# Side-chain swaps in a nanobody against an SbsA Ig-like protein

The target is an SbsA Ig-like domain-containing protein from a Poribacteria bacterium.

Target sequence: MVPPDHTSPEITGGTVFDGEEDVDPEVINGGGVIEITFSEEVSGNIALQTEGGDDVGWIGKVEGTKGTLELVKGKEIGNETTYVIKGRVADAAGNKTDVSITFTTKGKE

Starting nanobody, numbered sequentially along the chain: DVQLVESGGGLVQPGGSLRLSCAASESIASEYFMAWYRQGPGEQRELVAVINSDGVAYYADSVKGRFTISRDNAKNMVYLLMSNLRPEDTAVYYCNRLGRRPWGQGTQVTVSS

All structures and binding effects described here are predicted by computation rather than measured in a laboratory.

## Step 1: Phe33Tyr

Is Phe33Tyr better, worse or the same for binding, compared with the template (the best design so far, here the starting nanobody)?

Much worse, by prediction. Binder Phe33, in CDR1, rests against the target's Thr15, Val27, Ile28 and Gly31. Tyrosine adds only a hydroxyl, yet the variant has no reliable pose, so contacts cannot explain the drop.

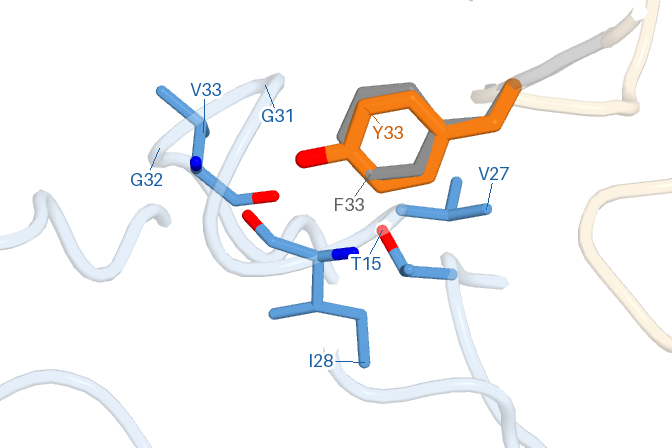
Phe33Tyr laid onto the template's pose, with the old side chain gray, the new one orange, and target residues including Thr15, Val27 and Ile28 blue. Only one of the repeated predictions is pictured each time, with dashes for its possible hydrogen bonds; the text goes by what most predictions agree on, which may be fewer bonds.

## Step 2: Tyr32Arg

Does the Tyr32Arg variant bind more tightly than the template?

No, it is predicted to bind far less tightly. The binder's Tyr32, also in CDR1, lies against target Thr15 and Glu35. Arginine could in principle pair with that glutamate, but no dependable complex emerges.

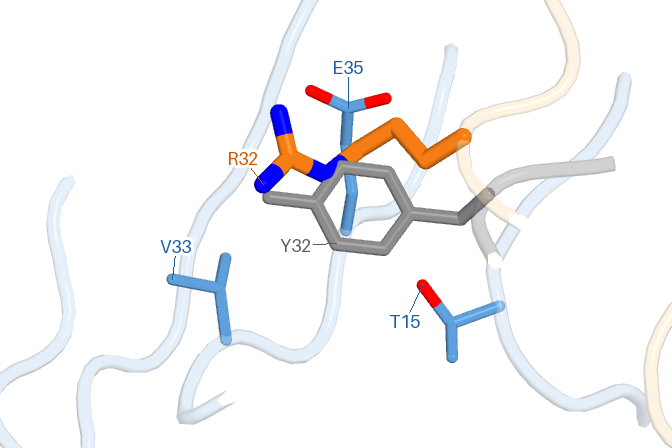
Tyr32Arg beside target Thr15, Val33 and Glu35.

## Step 3: Phe33Ile

Which tag fits Phe33Ile: better, worse or tie?

Worse, by a wide computed margin, and its placement is uncertain. Isoleucine is still hydrophobic, but probably cannot cover the target patch from Thr15 to Gly31 as a flat ring does.

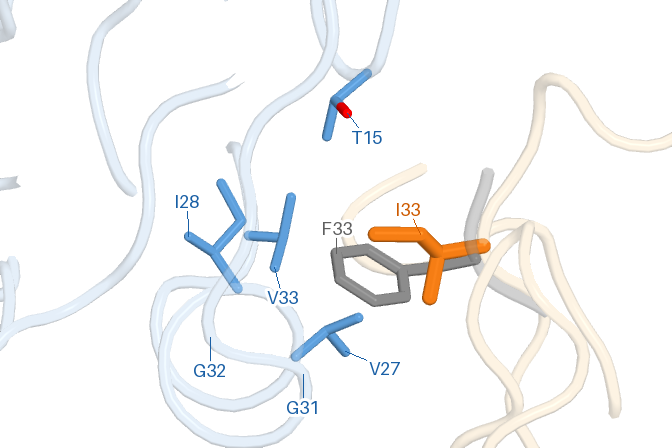
Phe33Ile on the template's pose, near target Thr15, Val27, Ile28 and Gly31.

## Step 4: Tyr32Gln

Is Tyr32Gln likely to harm binding?

Yes, it is predicted to be very harmful. Glutamine can form hydrogen bonds but lacks the broad face that tyrosine sets against target Thr15 and Glu35. That may be why the model finds no convincing fit.

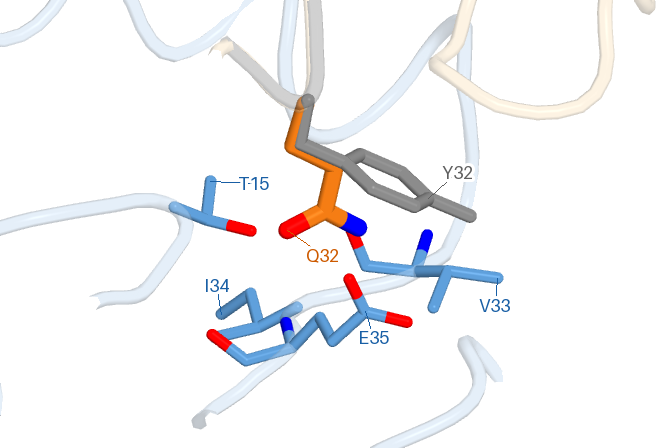
Tyr32Gln overlaid on the template's pose, by target Thr15, Val33 and Glu35.

## Step 5: Gly99His

Gly99His: good idea or bad idea for binding?

Bad idea; predicted binding drops sharply, with no trustworthy pose. Binder Gly99, in CDR3, only grazes target Asp22 and Asp24. A histidine ring may crowd this spot, or the loop may need glycine's flexibility.

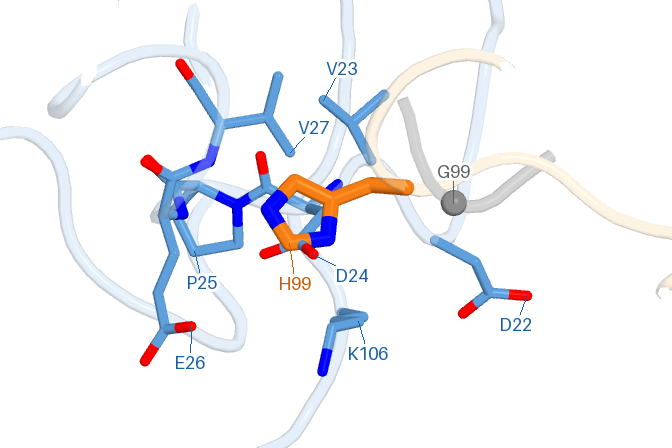
Gly99His placed on the template's pose, near target Asp22, Asp24 and Lys106.

## Step 6: Tyr32Asp

Is Tyr32Asp better than the template, worse or the same?

Far worse in the model, which cannot settle on a complex. Aspartate gives up the ring's packing on target Thr15 and Glu35, and its negative charge would be expected to repel that glutamate.

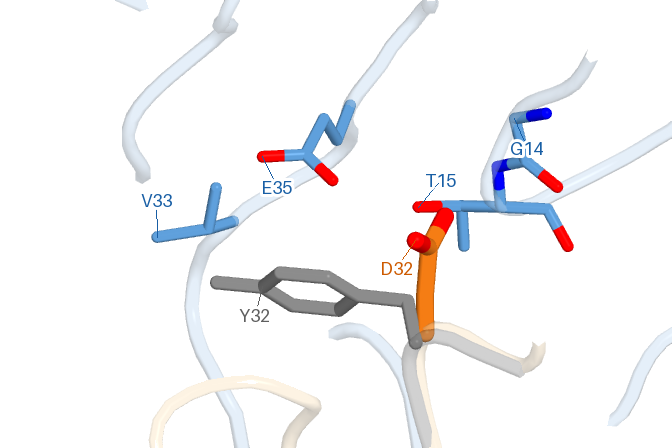
Tyr32Asp on the template's pose, alongside target Thr15 and Glu35.

## Step 7: Tyr58Ile

Does Tyr58Ile tighten binding?

No, computed binding is much weaker and the pose unreliable. Binder Tyr58, in CDR2, covers target Gly30 and Gly31. Glycines leave the backbone exposed, which plausibly suits a flat ring better than a branched side chain.

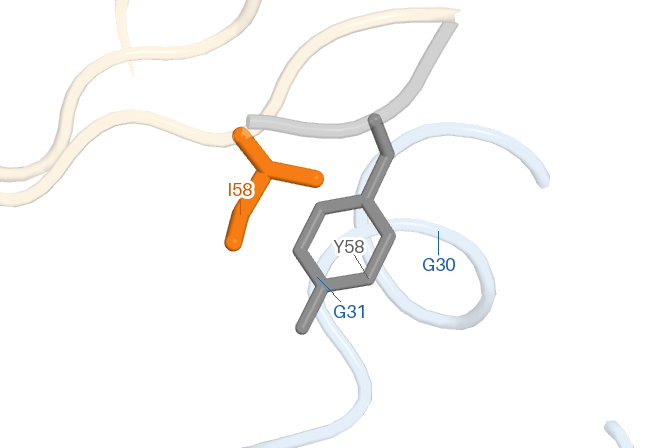
Tyr58Ile next to target Gly30 and Gly31.

## Step 8: Arg101Trp

Better, worse or tie for Arg101Trp?

Worse, with a large predicted loss. The binder's Arg101, in CDR3, forms a salt bridge with target Asp22. Bulky, uncharged tryptophan cannot supply that attraction, and the variant is not docked with any certainty.

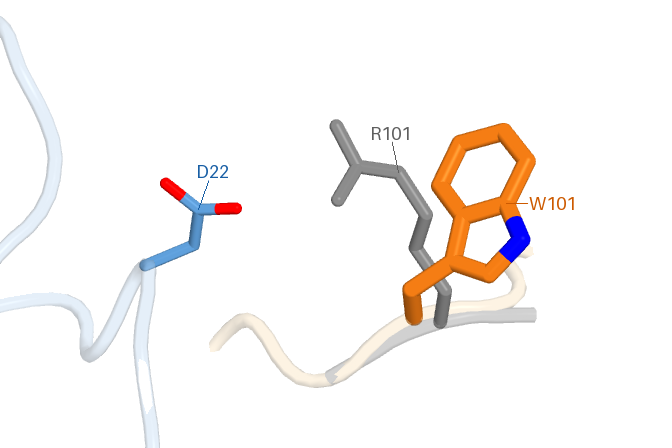
Arg101Trp set on the template's pose beside target Asp22.

## Step 9: Glu31Ile

Is Glu31Ile likely to be harmful?

No, it is predicted to be strongly beneficial, and this variant becomes the template. Neither side chain at this CDR1 position touches the target steadily, so the effect looks indirect.

Elsewhere, binder Arg97 gains a hydrogen bond to the backbone of target Thr15, packing on Phe17 and a salt bridge with Glu20. Binder Leu98 leaves target Ile28, and binder Arg100 loses its bond to the Thr15 backbone. Removing a negative charge may ease the approach to this acidic target, or isoleucine may alter how the loops sit.

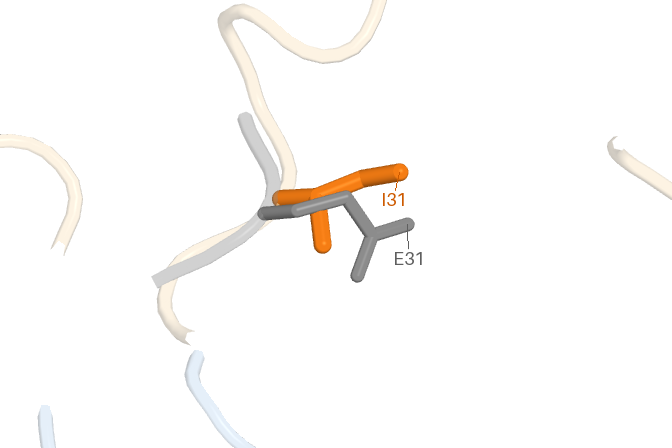
Glu31Ile, with no target residue close enough to draw.

## Step 10: Leu98Met

Is Leu98Met a good or bad idea on this Ile31 template?

Bad idea; modelled affinity falls a long way. Binder Leu98, in CDR3, nestles against target Val23 and Val27 and makes a backbone-to-backbone hydrogen bond with Asp24. Methionine keeps that bond and Val27, but trades Val23 for Thr15 and Ile28.

Although binder Arg101 regains its salt bridge to target Asp22, binder Arg97 loses target Thr15 and Phe17, and binder Tyr32 loses the template's contact with target Val33. The longer side chain seems to unsettle its neighbors.

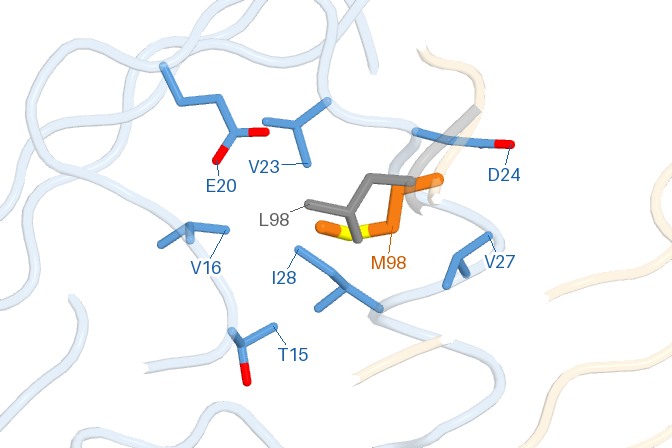
Leu98Met among target Thr15, Val23, Asp24, Val27 and Ile28.

## Step 11: Tyr32Arg

With Ile31 in place, is Tyr32Arg better, worse or the same?

Far worse again, by prediction, and without a credible pose. Binder Tyr32 now leans on target Thr15, Val33 and Glu35, and a positive charge apparently cannot stand in for that packing.

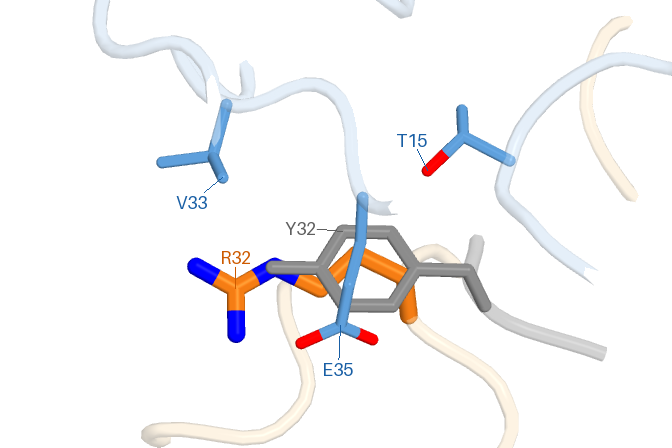
Tyr32Arg near target Thr15, Val33 and Glu35.

## Step 12: Leu98Gln

Does the Leu98Gln variant hold the target more tightly?

No, far less tightly in the model, and its position is unresolved. Glutamine would put a polar amide against target Val23 and Val27, which offer no side-chain hydrogen bonds to repay the likely cost of shedding water.

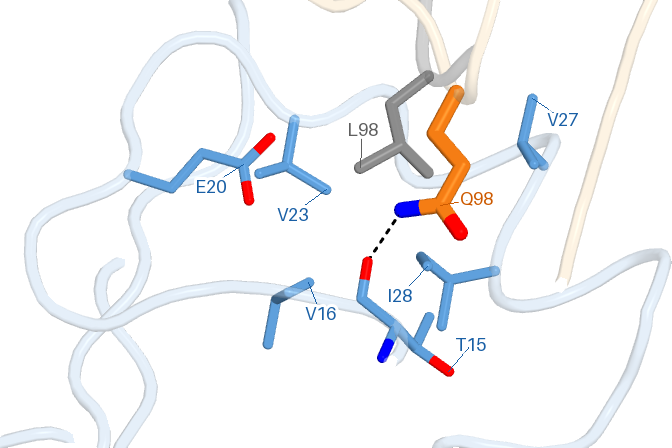
Leu98Gln with target Val23, Val27 and Ile28.

## Step 13: Tyr58Thr

How should Tyr58Thr be tagged: better, worse or tie?

Worse, and the predicted gap is large. Threonine still touches target Gly30, as tyrosine does, while binder Tyr32 slips off target Val33. These small changes hardly explain the loss, though the isoleucine result also suggests that the ring matters.

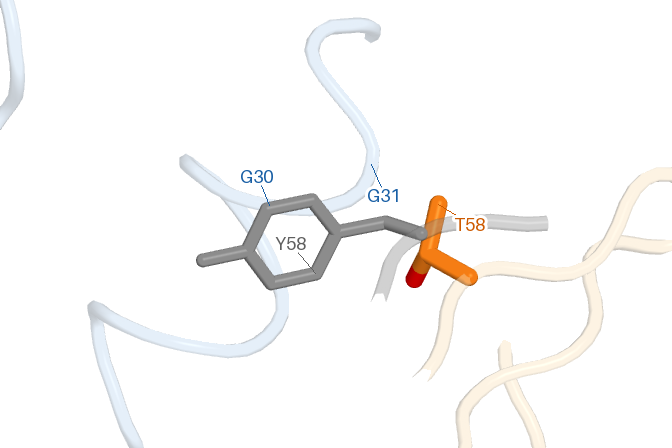
Tyr58Thr by target Gly30 and Gly31.

## Step 14: Leu98Gly

Is Leu98Gly likely to hurt binding?

Yes, severely, according to the prediction, which gives no firm pose. Glycine removes the side chain that meets target Val23 and Val27, and may also loosen the backbone that bonds to Asp24.

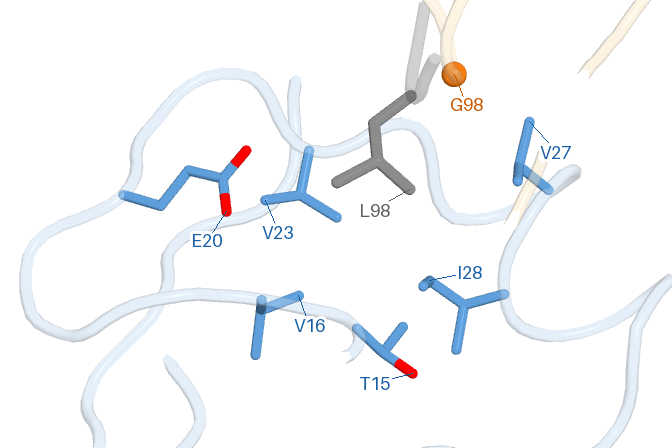
Leu98Gly facing target Val23, Val27 and Ile28.

## Step 15: Arg100Thr

Good idea or bad idea: Arg100Thr?

Bad idea; expected binding falls steeply, and docking becomes uncertain. Binder Arg100, in CDR3, lies along target Glu20, Asp22 and Val23, with a salt bridge to Glu20 and a hydrogen bond to the Glu21 backbone. Threonine is neutral and probably too short to serve this acidic loop.

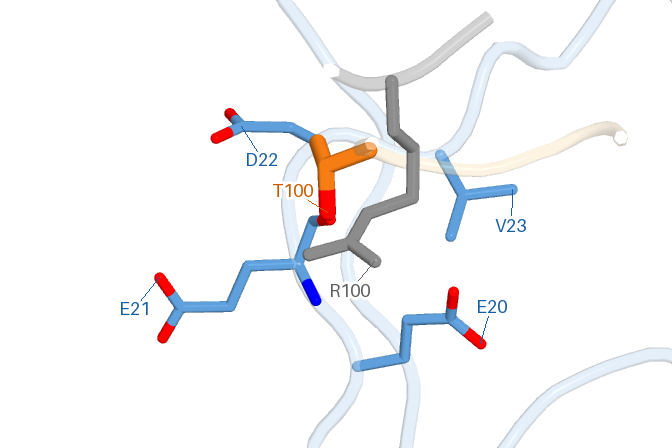
Arg100Thr laid onto the template's pose, by target Glu20, Glu21, Asp22 and Val23.

## Step 16: Leu98Phe

Does Leu98Phe come out better, worse or the same?

Much worse, as computed, with no well-defined complex. Phenylalanine is hydrophobic, but its rigid ring may not fit where leucine meets target Val23 and Val27. Together with methionine, it suggests that shape matters as well as greasiness.

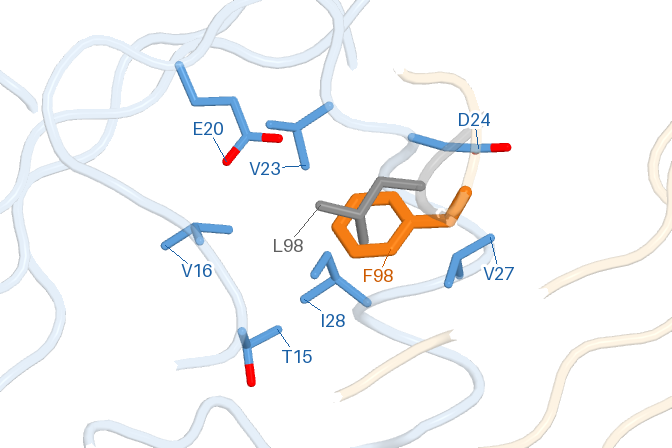
Leu98Phe amid target Val23, Asp24, Val27 and Ile28.

## Step 17: Tyr32Ser

Does Tyr32Ser give tighter binding than the template?

No, predicted binding is far weaker. Serine hydrogen-bonds to target Thr15 and Glu35 and still touches Thr15, but the packing on Val33 and Glu35 is gone.

Binder Arg97 also loses target Thr15, Phe17 and Glu20. Binder Arg100 takes over the first two, and binder Leu98 reaches target Ile28. The new bonds apparently cannot make up for the missing ring and the rearranged CDR3.

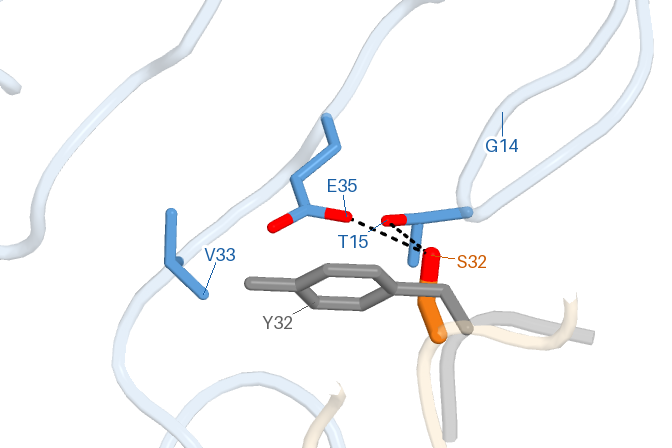
Tyr32Ser beside target Thr15, Val33 and Glu35.

## Step 18: Phe33Tyr

On the Ile31 template, is Phe33Tyr better, worse or a tie?

Better, by prediction, and it joins Ile31 in the template. Tyrosine keeps the ring's contacts with target Thr15, Val27, Ile28 and Gly31, and adds a hydrogen bond to the backbone of target Val33, the likely source of the gain.

The same swap fares badly in step 1, where the only difference is binder Glu31. The hydroxyl may pay off only once the interface sits as it does with Ile31.

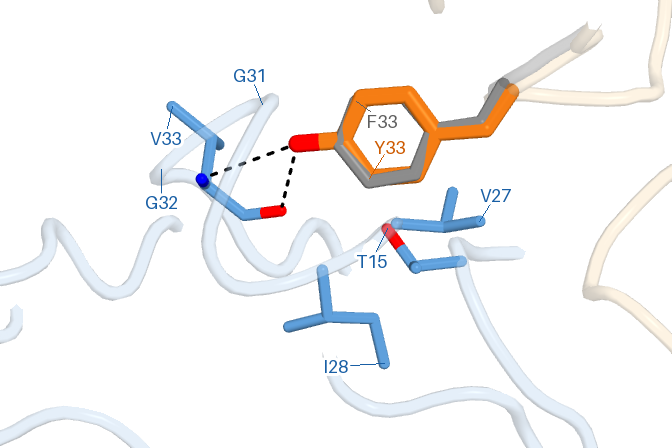
Phe33Tyr with target Thr15, Val27, Ile28, Gly31 and Val33.

## What does this target want from a binder?

The best design overall is Glu31Ile + Phe33Tyr, which has a confidently modelled interface and is predicted to bind far better than the starting nanobody.

Its sequence: DVQLVESGGGLVQPGGSLRLSCAASESIASIYYMAWYRQGPGEQRELVAVINSDGVAYYADSVKGRFTISRDNAKNMVYLLMSNLRPEDTAVYYCNRLGRRPWGQGTQVTVSS

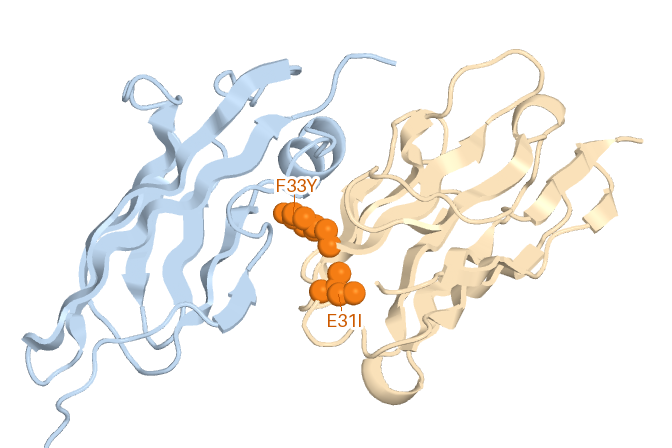
The whole final complex, with the target pale blue, the binder pale orange and the side chains that differ from the start as orange spheres.

The predictions favor aromatic and hydrophobic packing around the target's Thr15, Val27 and Gly30. That means binder tyrosines at 32 and 58, and a ring at 33, preferably tyrosine once Ile31 is present. Binder position 98 calls for leucine against target Val23 and Val27, with its backbone bonded to Asp24.

They also favor positive charge toward the target's acidic loop, where binder Arg97 and Arg100 pair with Glu20. Arg101, tested only on the starting design, looks worth keeping too. So does Gly99, whose backbone bonds to target Lys106 in the final model.

Other binder contacts go untested: Tyr37 bonds to target Asp24, Gln44 bonds to the Glu109 backbone, and Leu47 and Val50 rest on Val27. Binder Asp54 sits near the like charge of target Glu35, a possible weak point.

The predictions argue against replacing the rings with nonaromatic side chains, changing the shape or polarity of Leu98, adding bulk at 99, or removing the arginines at 100 and 101. They prefer isoleucine to glutamate at binder position 31 even without direct contact, and that choice can reverse the verdict on a nearby swap.